# Mutating a nanobody against a multicopper oxidase domain-containing protein

The target is a multicopper oxidase domain-containing protein from Pseudomonadota, or possibly one domain of it: MSIFWLSRKKPTRELEIHLTGNMERYIWALDGIMFRDAAPVNIKPNERVRITLVNDTMMNHPMHLHGMWSDLRAPDGDFQVRKHTITVQPAQKISFDVTGEVGRWAWHCHLLYHMEAGMFREVAVV

The starting nanobody is: QVQLVESGGGLVQAGGSLRLSCAASRSSIRFFLMGWYRQAPGKQRELVADIFEDGEAFYADSVKGRFTIARDNAKNTAYLQMNSLKPEDTAVYYCNAENLTGPYLELWGQGTQVTVSS

Structure prediction before any mutation:
Amino acid sequence: MSIFWLSRKKPTRELEIHLTGNMERYIWALDGIMFRDAAPVNIKPNERVRITLVNDTMMNHPMHLHGMWSDLRAPDGDFQVRKHTITVQPAQKISFDVTGEVGRWAWHCHLLYHMEAGMFREVAVV
Amino acid sequence: QVQLVESGGGLVQAGGSLRLSCAASRSSIRFFLMGWYRQAPGKQRELVADIFEDGEAFYADSVKGRFTIARDNAKNTAYLQMNSLKPEDTAVYYCNAENLTGPYLELWGQGTQVTVSS
């Protein structure tokens, strides 16, 4: 199956997640919740999910998802490119589609000090 | 102002090897995510490989085990070593750079043609 058809699979569920934090307090989080206090992001095997990231911070966040492709959506909603890491600029809202691959996967900012300070999630596909 | 220049493309027989180079000018690549994308006629652009500033690299499934991405920050250059080339690897290869720190900046080269004959 070509990448064209896989990348165009329609999502059946949408999630909106805010990248949050404060440089002065050195707190980095998703939806205001640091990793230590967060539940996993749950996806079913073979489920197609659209994830929209909204960067509420003043820093770029290159968000890296293990185990699954990130199918970046253009502003018009069409497929743009298949990647591993989606960089979200300050105030940017960006969407990508994933298909659940069975496993438990890391999802985090690849600025590693942000990851260690709380910008991390487990993505559970069970 | 910052420019990426690809080189190393060309015509090669199936099973052969090529090494692509991407040289940056006027700015260090030290804090950039460096990557190679490719686009064949009638197809969408796809990520081939990328490499973070600390050397962690990722590959498309279609090239794993055959291609190796590397960076040499001292020479301000990223490389894509392409081994065991197949006709399906025929495409224009584009260098990409994303600044991971400071103000966001994304750069593309103009591309270099790779043609793999059977």

The site combines target strand residues Pro62, His64, Val81, Lys83, Thr85 and Thr87 with loop residues including Asn60, His84, Gln89, His110 and Leu111. Numbering is sequential along each chain and follows no antibody scheme.

At the start, the binder's CDR2 covers the target histidines: Phe52 lies against Thr85 and His110, Phe58 rests on His64 and His84, and Glu56 hydrogen-bonds to His110. In CDR3, Glu98 forms a salt bridge with target Lys83 and a hydrogen bond with Thr87, while Leu100 sits on target Pro62. The Gly102 backbone hydrogen-bonds to target Asn60, and Tyr104 spans target Asn60, Thr87 and Gln89. From the framework, Tyr37 meets target Val81, and Gln44 meets target Phe4 and Phe79.

All structures and binding effects here are computed predictions, with no experimental measurements behind them.

1. Phe31Tyr in CDR1 and Thr101Gly in CDR3 give a better predicted binder, which becomes the current lead. Position 31 has no persistent target contact, and 101 only grazes target Leu111, both before and after. The changes lie elsewhere: binder Phe52 trades target Thr85 for His64, Glu56 loses its hydrogen bond to target His110, and Tyr104 leaves target Asn60. Glycine may let the loop settle differently, but neither mutation is tested alone.

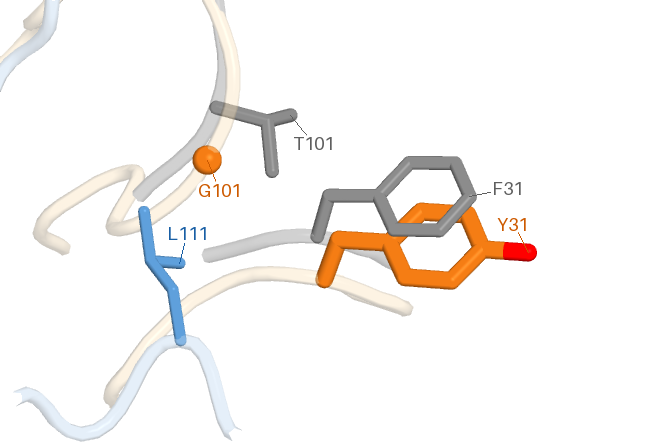
Thr101Gly and Phe31Tyr with target Leu111, showing old side chains in gray, new ones in orange and target residues in blue. In every panel, a dashed line is a polar contact in that particular model; only those that persist from model to model count as bonds in the text.

2. With Glu106Asp in CDR3, predicted affinity increases, and the mutation is kept. The side chain becomes shorter and retains its charge. Neither version makes lasting contact with the target, so the contacts do not explain the gain.

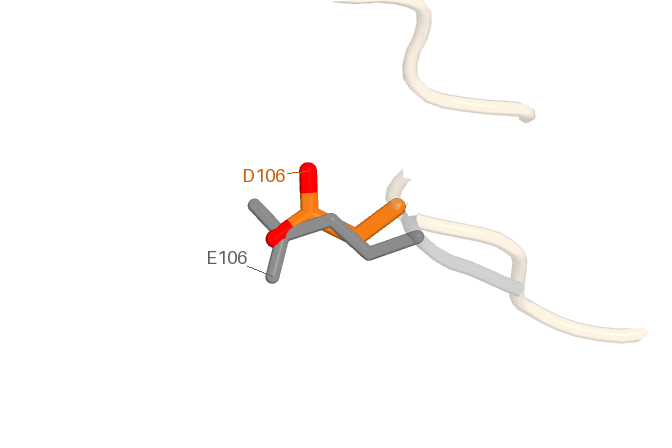
Glu106Asp, with no target residue near enough to draw.

3. Adding Asn99Arg and Pro103Glu in CDR3 makes the modelled interaction stronger, and both join the current lead. Position 99 has no steady partner on the target in either form, and 103 gives up a faint contact with target Asn60. An effect on loop shape is possible, but no new contact accounts for the result.

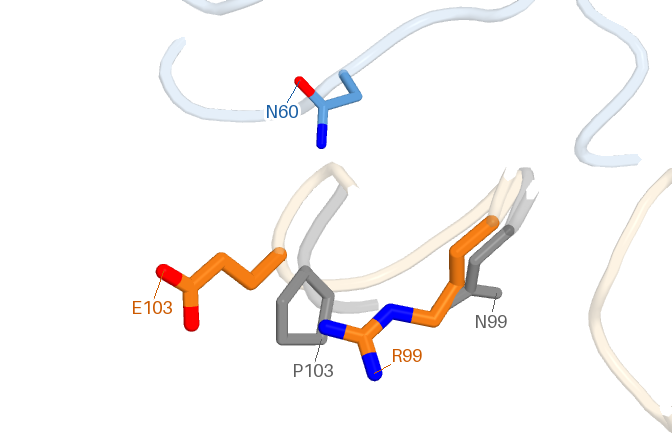
Pro103Glu and Asn99Arg, shown with target Asn60.

4. Phe58Leu with Tyr104Leu yields a far poorer predicted binder. In the current lead, Phe58 lies on target His64 and His84, and Tyr104 on target Thr87 and Gln89. With leucines there, the model cannot place the nanobody reliably. Leucine is hydrophobic but lacks a broad, flat face, which one or both positions probably need.

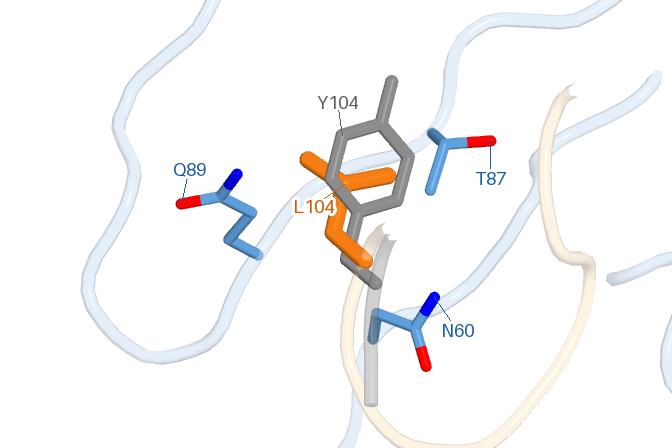
Tyr104Leu beside target Asn60, Thr87 and Gln89.

5. Phe52Tyr alone is predicted to be harmful and is dropped. The phenylalanine nestles against target His64, His84 and His110. Tyrosine keeps the packing with His84 and His110, but exchanges that with His64 for hydrogen bonds to His64 and Thr85. Those bonds may not repay the cost of taking the hydroxyl out of water or shifting the ring.

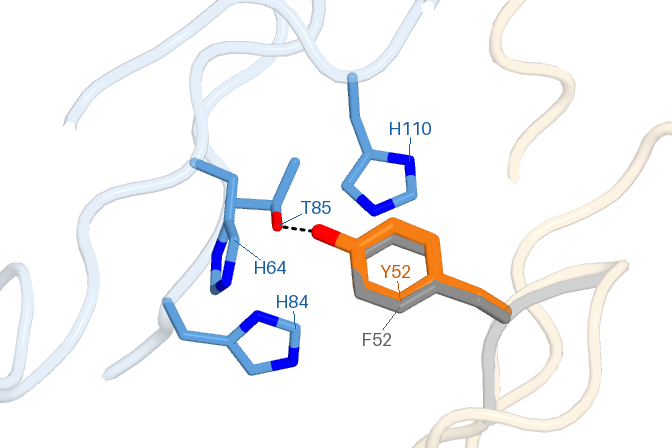
Phe52Tyr among target His64, His84, Thr85 and His110.

6. When Phe52Leu is paired with Glu98Ile, predicted affinity decreases sharply. Leu52 still reaches target His64 and His110 but loses His84. Ile98 only brushes target Lys83 and Thr87, where glutamate makes a salt bridge and a hydrogen bond. A new hydrogen bond from binder Glu53 to target His110 evidently does not compensate. Either mutation could carry most of the cost.

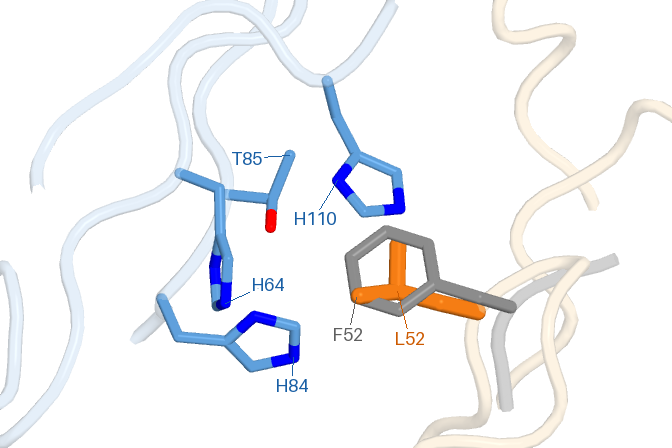
Phe52Leu with target His64, His84, Thr85 and His110.

7. The design with Phe52Arg and Gly102Leu is much less likely to bind, by the model, and has no dependable bound arrangement. A flexible, charged side chain replaces the ring among the target histidines, and leucine adds bulk where glycine skims target Asn60. Both are plausible causes, but there are no trustworthy new contacts to inspect.

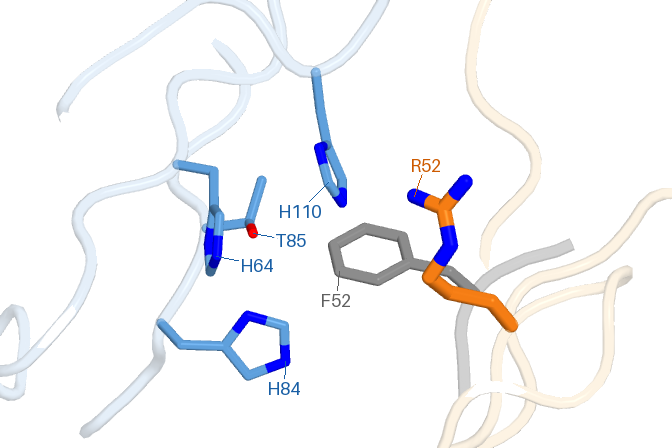
Phe52Arg, drawn with target His64, His84, Thr85 and His110.

8. Phe52Leu, Gly101Thr, Glu103Arg and Tyr104Leu together make the modelled interaction far weaker, leaving the nanobody's placement uncertain. Positions 101 and 103 have little or no target contact in the current lead. Suspicion therefore falls on losing the rings at 52, against the target histidines, and 104, against target Thr87 and Gln89, though the effects cannot be separated.

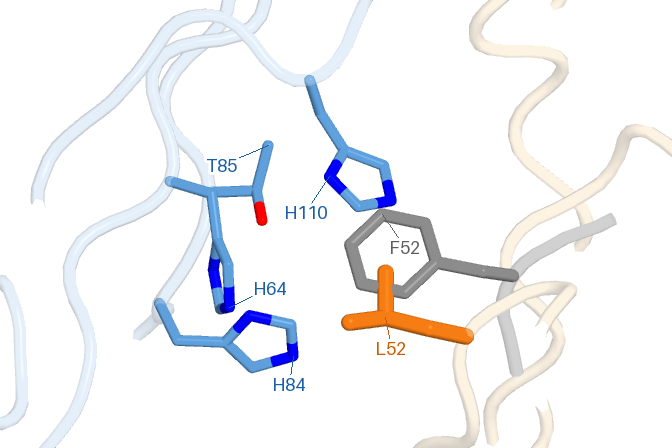
Phe52Leu and the surrounding target His64, His84, Thr85 and His110.

9. Leu100Glu is predicted to be very harmful. Leucine rests on target Pro62, whereas glutamate makes only glancing contact with target Asn60, Pro62, His110 and Leu111. The likely problem is that the proline and leucine offer a nonpolar surface, with no charge to satisfy a carboxylate.

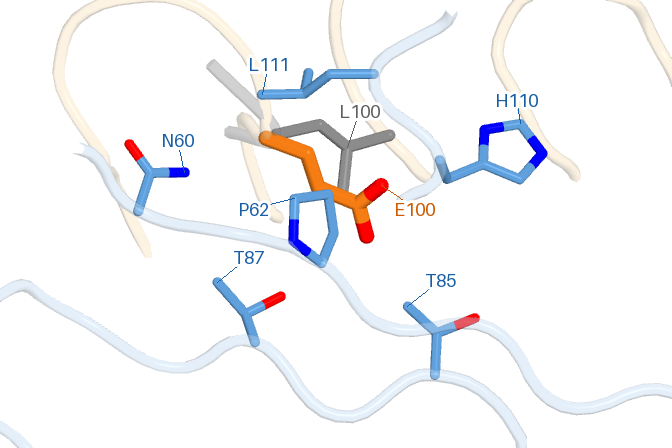
Leu100Glu facing target Asn60, Pro62, His110 and Leu111.

10. Ile29Leu, Arg30Lys, Phe58Tyr and Leu100Phe produce a better predicted binder, and all are carried forward. CDR1 positions 29 and 30 have no lasting target contact before or after. Tyr58 preserves the ring packing against target His64 and His84 and adds a hydrogen bond to His64. Phe100 keeps target Pro62 and extends to Leu111. These two mutations seem the likeliest contributors, since each adds to an existing contact, but neither is isolated.

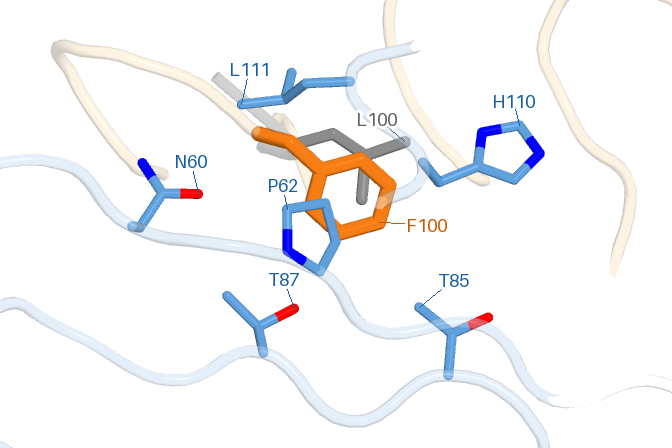
Leu100Phe facing target Asn60, Pro62, His110 and Leu111.

11. With Tyr58Asn and Gly102Arg, predicted affinity falls far below that of the current lead. Asn58 retains target His84 but loses both the packing and the hydrogen bond with His64. Arg102 lies against target Met59, where glycine grazes Asn60. Elsewhere, binder Glu56 and Asp61 gain hydrogen bonds to target His64 and Trp69, respectively, and Phe100 reaches target Thr87. These scattered additions apparently cannot offset the lost ring, the bulkier residue at 102, or both.

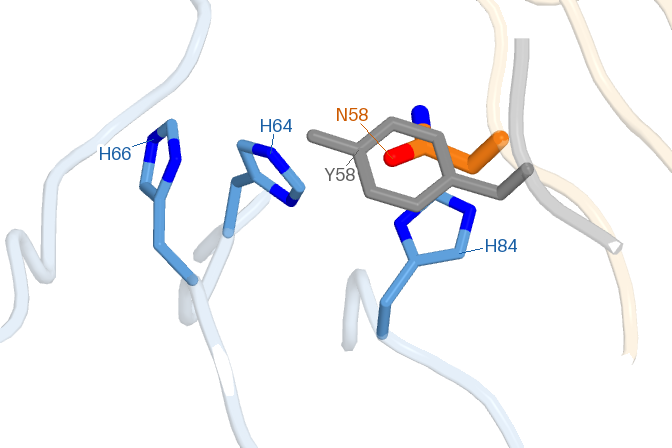
Tyr58Asn beside target His64, His66 and His84.

12. Combining Phe52Val with Gly102Tyr makes the design far less likely to bind, by the model, and no convincing complex emerges. Valine is probably too short to bridge the target histidines as phenylalanine does. Tyrosine may also crowd the loop near target Asn60.

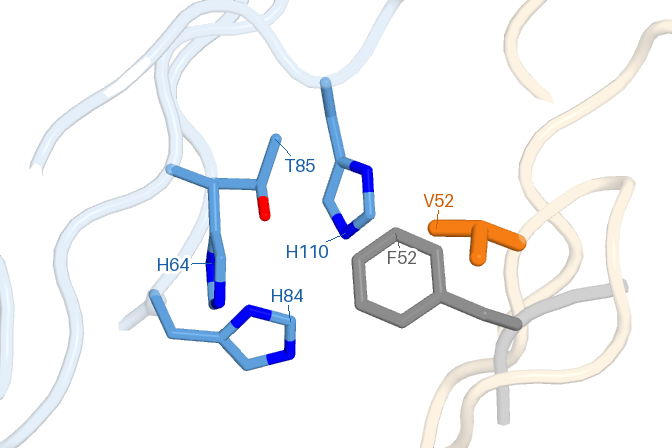
Phe52Val with target His64, His84, Thr85 and His110.

13. On its own, Tyr58Ser greatly weakens the modelled interaction. Serine scarcely reaches target His84 and loses His64 altogether. Both side chains carry a hydroxyl, which suggests that the ring is what matters, supplying the packing surface and holding the hydroxyl within reach of His64.

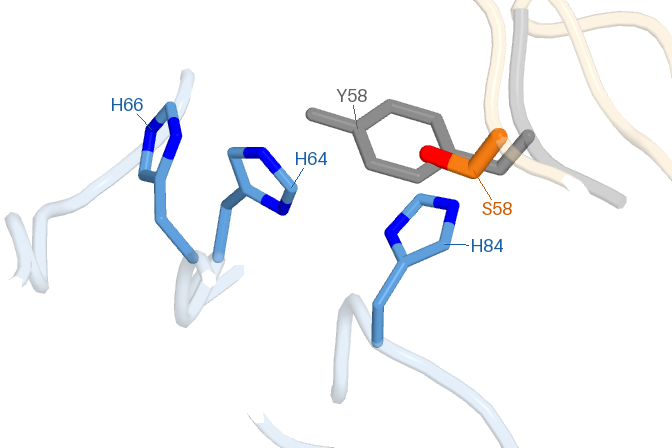
Tyr58Ser beside target His64, His66 and His84.

14. Gly102Ala leaves predicted affinity about the same, so the current lead keeps glycine. A light touch on target Asn60 gives way to an equally light one on Met59. A methyl group appears to be tolerated, although that does not clear the larger residues tried here in combinations.

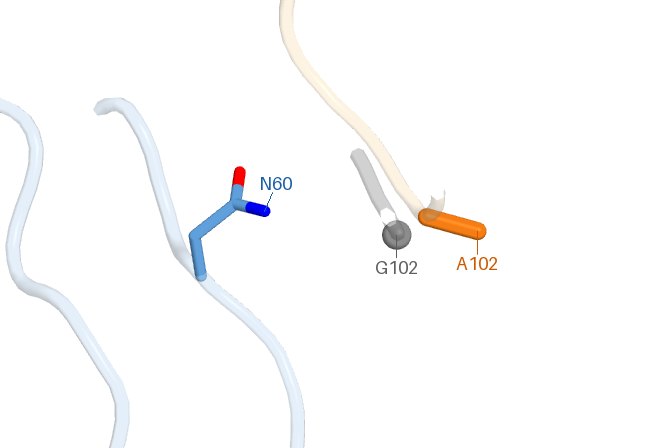
Gly102Ala near target Asn60.

15. Tyr59Trp in CDR2 is predicted to be harmless but brings no clear gain, and is not kept. Either ring only skims target Trp69, consistent with a position at the rim of the interface.

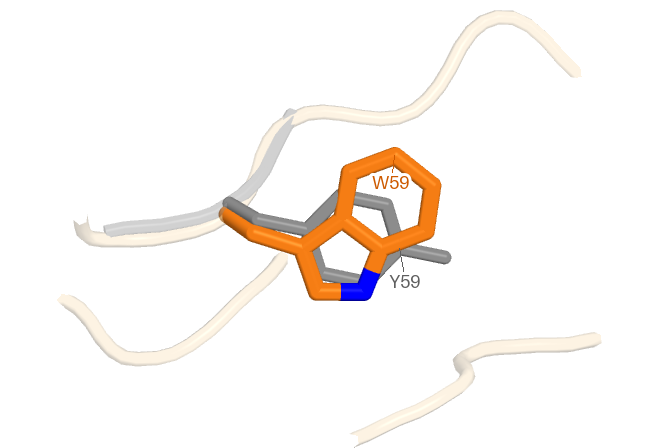
Tyr59Trp, with no target residue close enough to be shown.

The best design overall is design 10, a far better predicted binder than the starting nanobody: QVQLVESGGGLVQAGGSLRLSCAASRSSLKYFLMGWYRQAPGKQRELVADIFEDGEAYYADSVKGRFTIARDNAKNTAYLQMNSLKPEDTAVYYCNAERFGGEYLDLWGQGTQVTVSS

It carries Ile29Leu, Arg30Lys, Phe31Tyr, Phe58Tyr, Asn99Arg, Leu100Phe, Thr101Gly, Pro103Glu and Glu106Asp, and its interface is modelled with confidence. Binder Asp50 packs against and hydrogen-bonds to target His84, alongside Phe52 and Tyr58. In the framework, Tyr37 rests on target Val81, while Gln44 lies against target Phe79 and hydrogen-bonds to its backbone and to target Arg8.

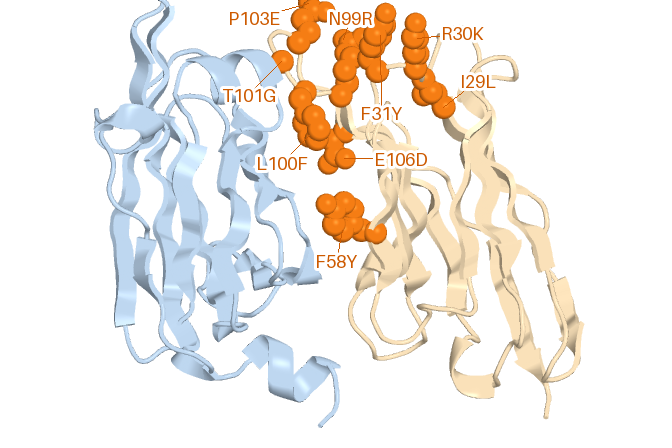
The whole final complex, with the target in pale blue, the binder in pale orange and side chains that differ from the start as orange spheres.

For this target, the predictions favor aromatic rings against its histidines. Binder position 52 does best with phenylalanine, spanning target His64, His84 and His110; even tyrosine is poorer. Position 58 suits phenylalanine or tyrosine over target His64 and His84, with tyrosine adding a hydrogen bond. Position 100 calls for a hydrophobic side chain on target Pro62, and phenylalanine also covers Leu111.

With less certainty, since they change only in combinations, the predictions favor keeping binder Glu98, which hydrogen-bonds to target Thr87 in the final complex, and Tyr104, which there covers target Asn60, Thr87 and Gln89. Glycine or alanine is the safer choice at binder position 102. The changes to avoid are replacing Phe52, shrinking 58 to a small polar residue and putting a negative charge at 100. In these predictions, a new hydrogen bond is no assurance of improvement when existing packing is lost.